The target is a bacterial DUF4164 family protein, or possibly one domain of it: MGRTLIERRLRDVSDRLKAVARDLAVAEEQLAHFADDADEARLRALVSETPGAEQAHREAQRHAEAMRRHRDELVAEVRQLEAAQDDLLDRLVAAGT

The starting binder was a nanobody of 123 residues: EVQLVESGGGLVQPGGSLRLSCAASGFTINSPTPIGWVRRAPGKGEELVAYILLRVGITWYADSVKGRFTISADISKNTAYLQMNSLRVEDTAVYYCARVLFSRGRGLTYDYWGQGTLVTVSS

Predicted complex (target, then binder):
């Protein structure tokens, strides 16, 4: 009974880990895009030195920072799920002793 | 299945306004993947007009529409909107709602499209 519950929890965590890992891969591509955009806007602001170019730089930087925060949340969730998986595996091995 | 259904197109005079709707089903618009509007006019290729990435709070506009168009969404209705103000003859196009994918490099790609809604701006 306890072993069956551990095995079910382990399957659920493993499925969730796969799903979050796919979301993280998407977020990494998105972050690369917004980071490149912010870098281009920074260079344009350095060349033009206009208030409009500086505002575009700040906006692009805000978007890259928001995307980085989202990516970091996904990294943290992956780490939490990996830790839960390790714990469930340890419990499963102990139950089979 | 993923579906996107546009509505709200029509005939309007220059300087007028229209509001387009994109009802999504088969996924939540509060997803990691943006919802955007793409338009096609005769003799022109496709142009990405705007997108919204609700999960992160990002909106983006093409320079051709910035200041005139506003993209928004209502999560409870799973619907995205494009408010088009100060319309010009050159805004005449079929407008598609699309789910946008980023790829490294230059291109954005789209994995799902709606059927399109015609916007005609003329006197």
């Amino acid at each position: 009974m306890g072993r069956t519950l551990i095995e079910r929890r382990l399957r659920d965590v493993s499925d969730r880990l796969k799903a979050v890992a796919r979301d993280l891969a998407v977020a990494e591509e998105q972050l690369a895009h917004f980071a490149d955009d912010a870098d281009e806007a920074r260079l344009r602001a350095l060349v033009s030195e206009t208030p409009g170019a500086e505002q575009a730089h700040r906006e692009a930087q805000r978007h890259a920072e928001a995307m980085r925060r989202h990516r970091d949340e996904l990294v943290a969730e992956v780490r939490q799920l990996e830790a839960a998986q390790d714990d469930l595996l340890d419990r499963l091995v102990a139950a089979g002793t | 299945e993923v579906q996107l259904v546009e509505s709200g197109g029509g005939l309007v005079q220059p300087g007028g306004s229209l509001r387009l709707s994109c009802a999504a089903s088969g996924f939540t618009i509060n997803s990691p993947t943006p919802i955007g509007w793409v338009r096609r006019a005769p003799g022109k290729g496709e142009e990405l007009v705007a997108y919204i990435l609700l999960r992160v709070g990002i909106t983006w506009y093409a320079d051709s529409v910035k200041g005139r168009f506003t993209i928004s969404a209502d999560i409870s209705k799973n619907t995205a909107y494009l408010q088009m103000n100060s319309l010009r003859v050159e805004d005449t196009a079929v407008y598609y709602c699309a789910r946008v994918l980023f790829s490294r490099g230059r291109g954005l790609t789209y994995d799902y499209w709606g059927q399109g809604t015609l916007v005609t701006v003329s006197s």

The site lay on a helical, largely acidic face of the target. The nanobody's CDR1 loop sat by target D23 and Q30, CDR2 covered a less polar patch around F34, H63, A66, M67 and H70, and CDR3 ran along the stretch from E29 to F34. Residues are numbered sequentially along each chain, without an antibody scheme, and all mutations are in the binder. Every structure and binding effect here was computed, and none was measured.

The first mutant, F102L, replaced a CDR3 phenylalanine that lay against target Q30, H33 and F34. It ranked higher than the start and became the working design. Leucine kept the H33 and F34 contacts, and binder K66, in the framework, gained a salt bridge to target E59. The smaller hydrophobic side chain may have let the nanobody settle a little differently.

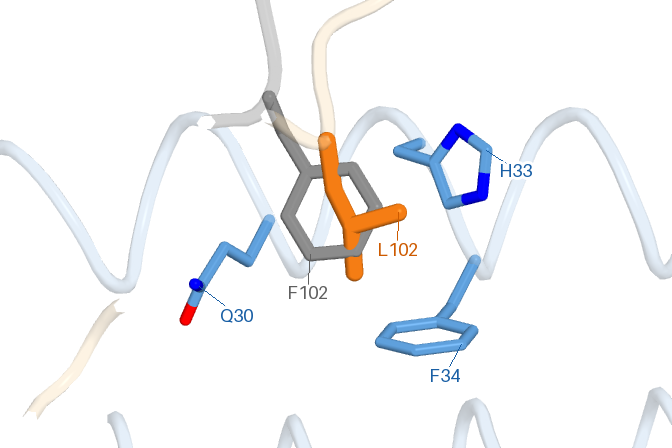
F102L beside target Q30, H33 and F34, with the old side chain in gray, the new one in orange and target residues in blue. The close-ups each come from a single predicted structure, whose polar contacts are dashed; the description keeps to bonds found in a majority of the models.

Next came P32E, T33F and Y51V together. Binder P32 touched target V26 and made a backbone hydrogen bond to Q30, while T33 grazed target Q30 and Y51 grazed H33 and F34. This mutant ranked far lower than the working design and could not be placed reliably on the target. Trading a rigid proline for a negative charge near an acidic surface may have hurt, but the three effects cannot be separated.

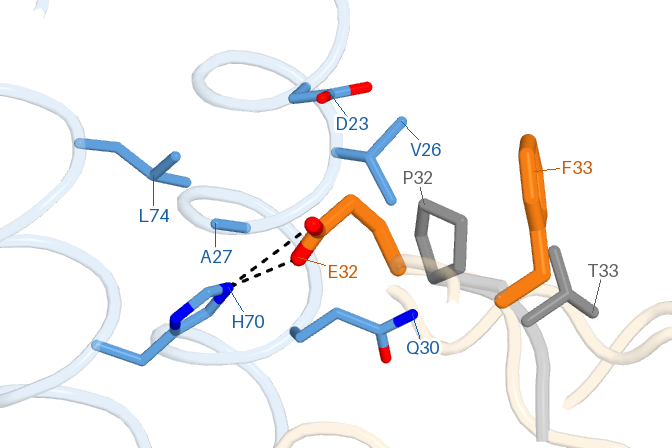
P32E and T33F near target D23, V26 and Q30.

P32R, P34I and R55P changed that same proline, another that brushed target Q30, and a CDR2 arginine that formed a salt bridge with target D23 and leaned on H70. Predicted binding was much weaker. No dependable binding geometry emerged, perhaps because removing and adding prolines reshaped both loops while the salt bridge was also lost.

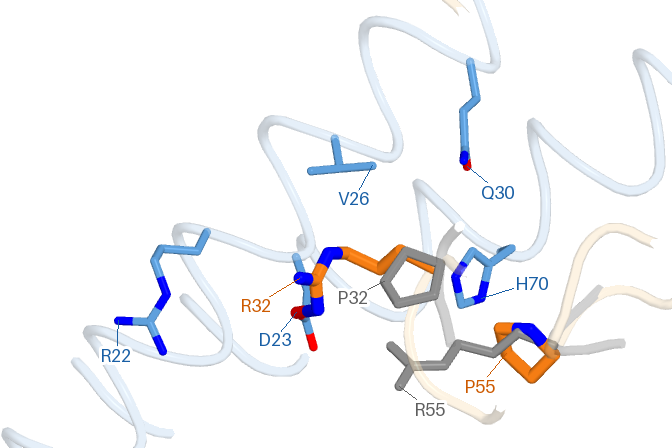
P32R and R55P with target D23, V26, Q30 and H70.

R55D, on its own, reversed the charge of the residue facing target D23 and H70. The mutant was inferior by the score. Aspartate kept only a faint contact with H70, and both the D23 salt bridge and the one from binder K66 to target E59 disappeared. Arginine's reach and positive charge probably suited this spot.

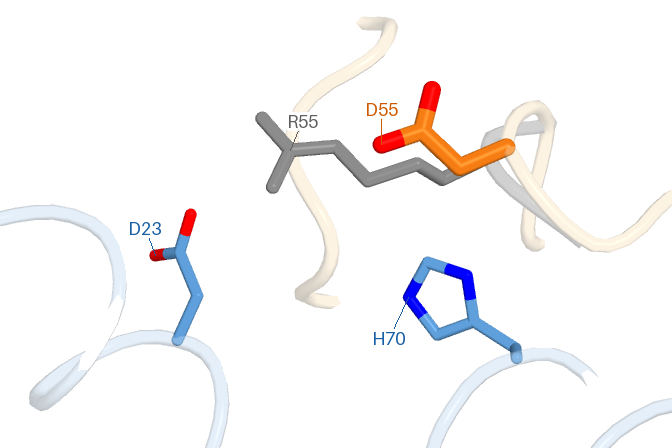
R55D next to target D23 and H70.

In CDR3, L102V, S103D and L108H were combined. Binder L102 rested on target H33 and F34, S103 touched E29 and made a backbone hydrogen bond to H33, and L108 just reached H33. The combination ranked far lower, with no clear placement on the target. Aspartate beside target E29 could be repelled, and valine may be too short to replace leucine, though neither was tested alone.

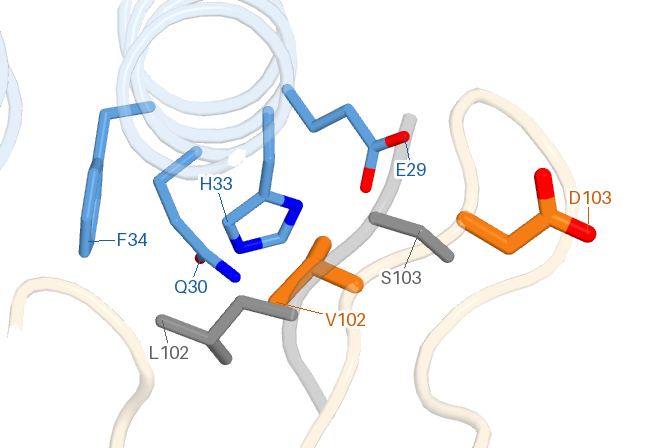
L102V and S103D among target E29, Q30, H33 and F34.

I58Y put a tyrosine where a CDR2 isoleucine nestled against target F34 and H63. This mutant was predicted to bind much more weakly. Its contacts could not be assigned with confidence, but a plausible reading is that the large ring did not fit the space isoleucine occupied.

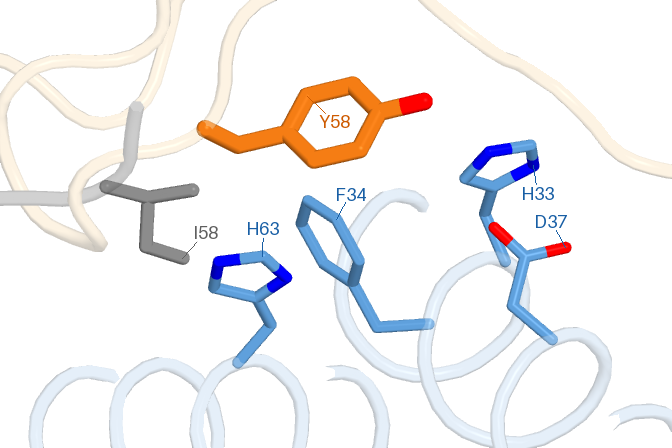
I58Y with target H33, F34, D37 and H63.

V56Y changed a nearby valine that sat against target A66, M67 and H70. By the score it was far inferior to the working design, and its position on the target was uncertain. Valine already lay close to the helix, so there was probably little room for anything of a different shape.

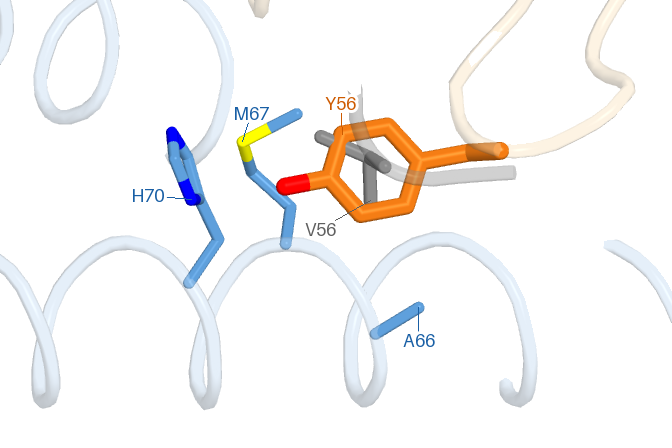
V56Y facing target A66, M67 and H70.

R55L swapped the arginine at target D23 and H70 for an uncharged, hydrophobic residue. It ranked far lower and gave no trustworthy model of the complex. Leucine, like aspartate, cannot form a salt bridge with D23, which supports a role for that pairing. The contacts do not explain why leucine fared worse than the reversed charge.

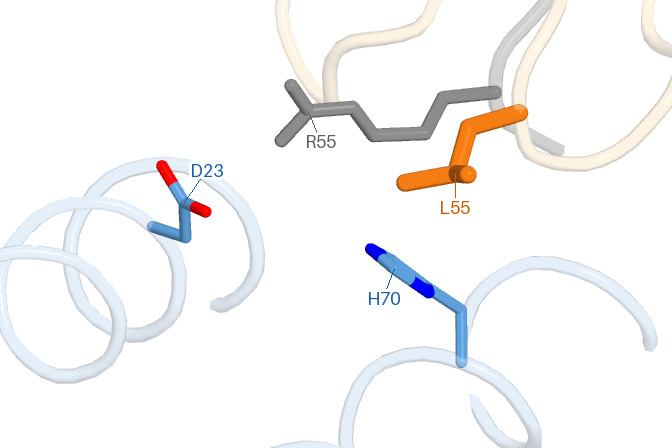
R55L alongside target D23 and H70.

Another mutant carried L53E, I58Y and L102T. Binder L53 lightly touched target Q30, F34 and M67, while I58 met F34 and H63, and L102 met H33 and F34. Binding was predicted to be much weaker, and the arrangement of the complex was unresolved. All three mutations brought polar groups toward the hydrophobic ring of target F34, although I58Y alone had been enough for a large drop.

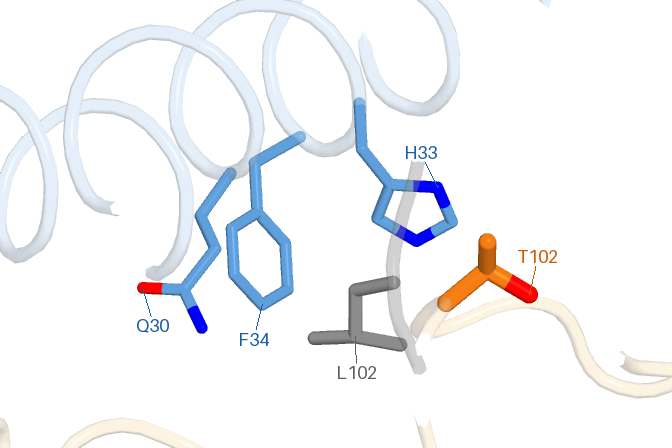
L102T, laid onto the earlier design's pose, with target Q30, H33 and F34.

R104K kept the positive charge of a CDR3 arginine that touched target A32 and formed a salt bridge with D36. The ranking hardly moved, and the mutation was not kept. Lysine held on to A32 without the salt bridge, suggesting that the link to D36 contributed little.

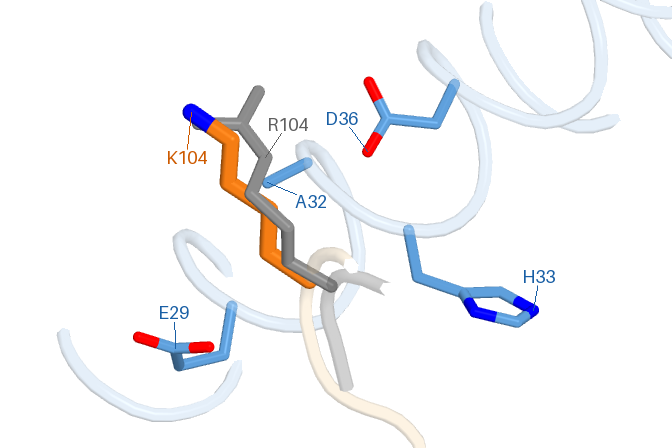
R104K near target E29, A32, H33 and D36.

R104Y removed the charge from the same position beside target A32 and D36. It too was about level by the score, so arginine stayed. Tyrosine lay against both target residues, and its broad ring may have made up for whatever the salt bridge had offered.

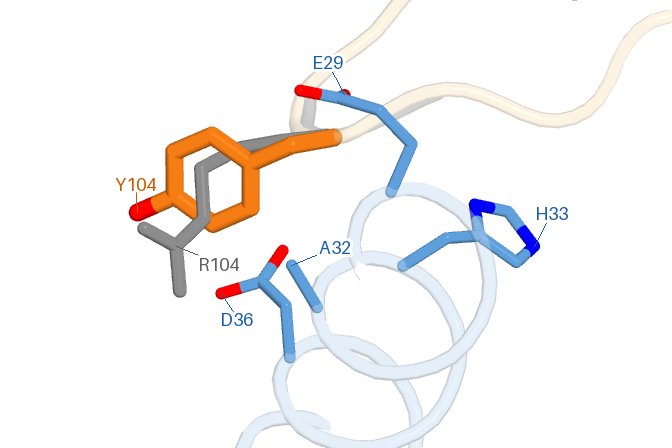
R104Y beside target E29, A32, H33 and D36.

G105A added a methyl group to a glycine in glancing contact with target H33 and D36. Predicted binding was essentially unchanged, and glycine was retained. Alanine made no consistent contact with the target, while binder T59 gained a backbone hydrogen bond to target H63. These small shifts may have offset each other.

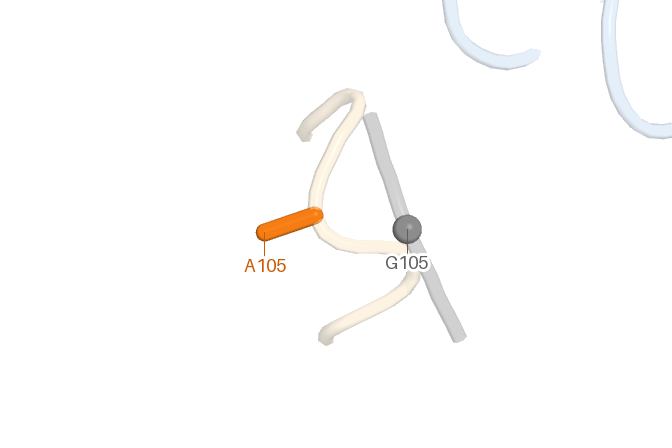
G105A, with no target residue close enough to be drawn.

L108I exchanged a CDR3 leucine that only skimmed target H33 for its isomer. The mutant was predicted to bind much more tightly and became the working design, now carrying F102L and L108I. Isoleucine sat firmly against H33. Binder R104 moved its salt bridge from target D36 to E29 and gained a backbone hydrogen bond there, while binder R106 picked up contact with D36 and R55 lost contact with H70. Isoleucine branches closer to the backbone than leucine, which may have settled the whole loop against the helix.

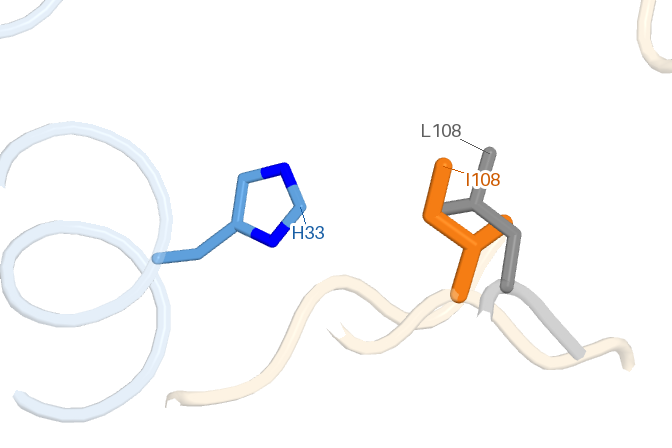
L108I next to target H33.

V56H, I58V and R106D were then made together. Binder V56 and I58 covered target F34, H63, A66, M67 and H70. R106 lay along target D36, D37 and E40, forming a salt bridge with D37 but also sitting near the positive R44. The mutant ranked far below the new working design and had no well-defined binding mode. Disturbed hydrophobic packing and an aspartate among acidic residues are both plausible causes.

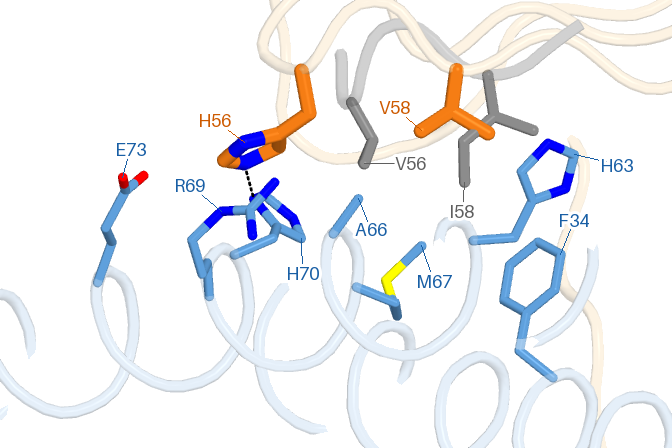
V56H and I58V with target F34, H63, A66, M67 and H70.

P34N, L53M and V56T altered the binder's light contacts with target Q30, F34 and M67, along with the valine against A66, M67 and H70. The result was far inferior by the score, and its contacts could not be read reliably. Threonine is close to valine in shape, so its hydroxyl may have been unwelcome on this patch, but either of the other mutations could be responsible.

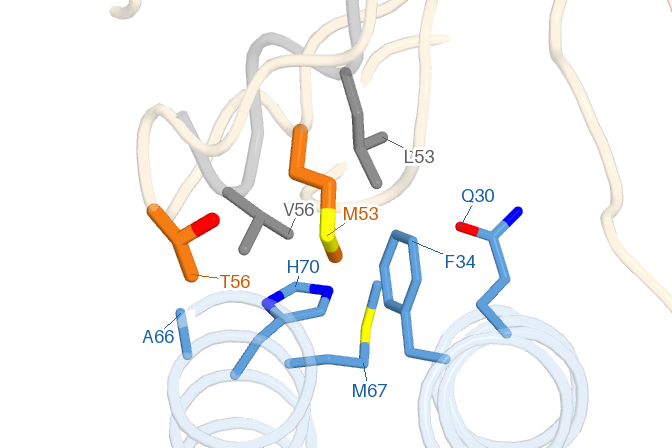
L53M and V56T near target Q30, F34, A66, M67 and H70.

R104Y returned, now in a design where the arginine touched target A32 and held E29 through a salt bridge and a backbone hydrogen bond. This time it ranked lower. Tyrosine again lay against A32 and D36, but the E29 links were gone. Binder G105 also lost its backbone hydrogen bond to target D36, and R106 its packing against D36 and D37, although R55 regained H70. The once neutral mutation probably became costly because L108I had given arginine a more useful role.

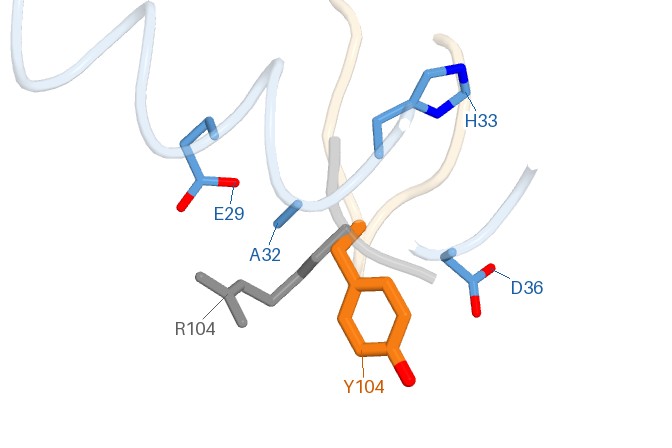
R104Y among target E29, A32, H33 and D36.

S103T added a methyl group to the serine whose backbone hydrogen bond reached target H33. The mutant ranked about the same as the working design and was not carried forward. Threonine preserved that bond, consistent with an interaction that depends little on this small difference in side chain.

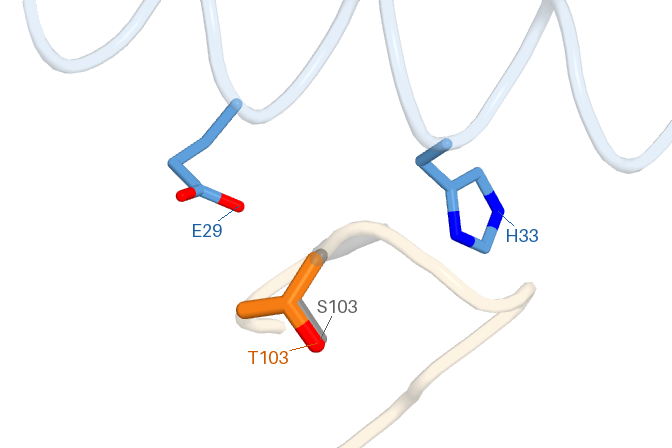
S103T with target E29 and H33.

T33Y, L53Y and R106N changed one residue in each CDR. Binder T33 had only brushed target Q30, L53 had loosely met Q30, F34 and M67, and R106 lay along D36, D37 and E40, close to R44. This mutant was superior by the score and became the working design. Y33 rested on target V26, while Y53 fitted against Q30 and M67 and formed a hydrogen bond with Q30. N106 gave up the D37 salt bridge and made a hydrogen bond to E40, and binder R55 touched target H70 again. The tyrosines may have filled loose spaces, and asparagine may have eased repulsion from target R44, but no single mutation can take the credit.

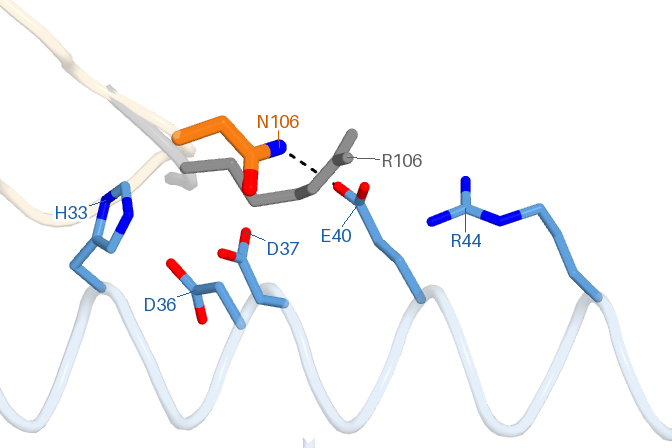
R106N near target D36, D37, E40 and R44.

That design was the best of the series and ranked far higher than the start. It carried T33Y, L53Y, F102L, R106N and L108I: EVQLVESGGGLVQPGGSLRLSCAASGFTINSPYPIGWVRRAPGKGEELVAYIYLRVGITWYADSVKGRFTISADISKNTAYLQMNSLRVEDTAVYYCARVLLSRGNGITYDYWGQGTLVTVSS

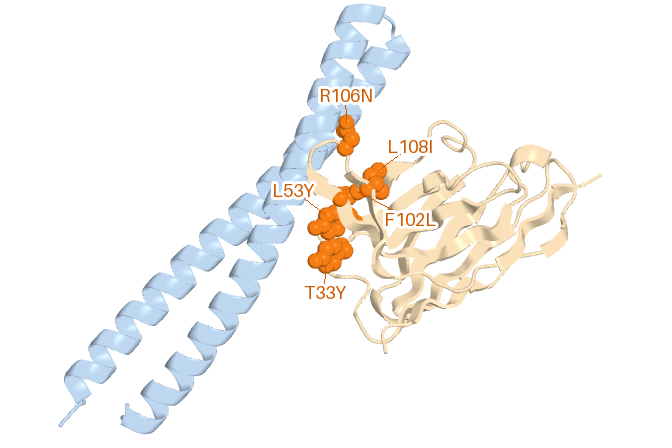
The whole final complex, with the target in pale blue, the binder in pale orange and the side chains that differ from the start as orange spheres.

For this target, the predictions favor compact hydrophobic side chains at the center of the interface: binder V56 and I58 on the patch formed by target F34, H63, A66, M67 and H70, L102 against H33 and F34, and I108 against H33. Shape appears to matter as much as hydrophobicity, since merely moving a branch at position 108 gave a large predicted gain.

Around that center, they favor positive residues paired with the target's acids, namely R55 with D23, R104 with E29 and K66 with E59, and a CDR3 backbone close enough to form hydrogen bonds with target E29, H33 and D36. Tyrosines at binder positions 33 and 53 and asparagine at 106 are favored as a set, while position 103 accepts serine or threonine.

The predictions argue against tyrosine at binder position 56 or 58, aspartate or leucine at 55, and tyrosine at 104 once arginine there engages target E29. Combinations that removed the CDR1 prolines or brought acidic residues to this already acidic face also ranked far lower, although the share of each mutation in those losses remains uncertain.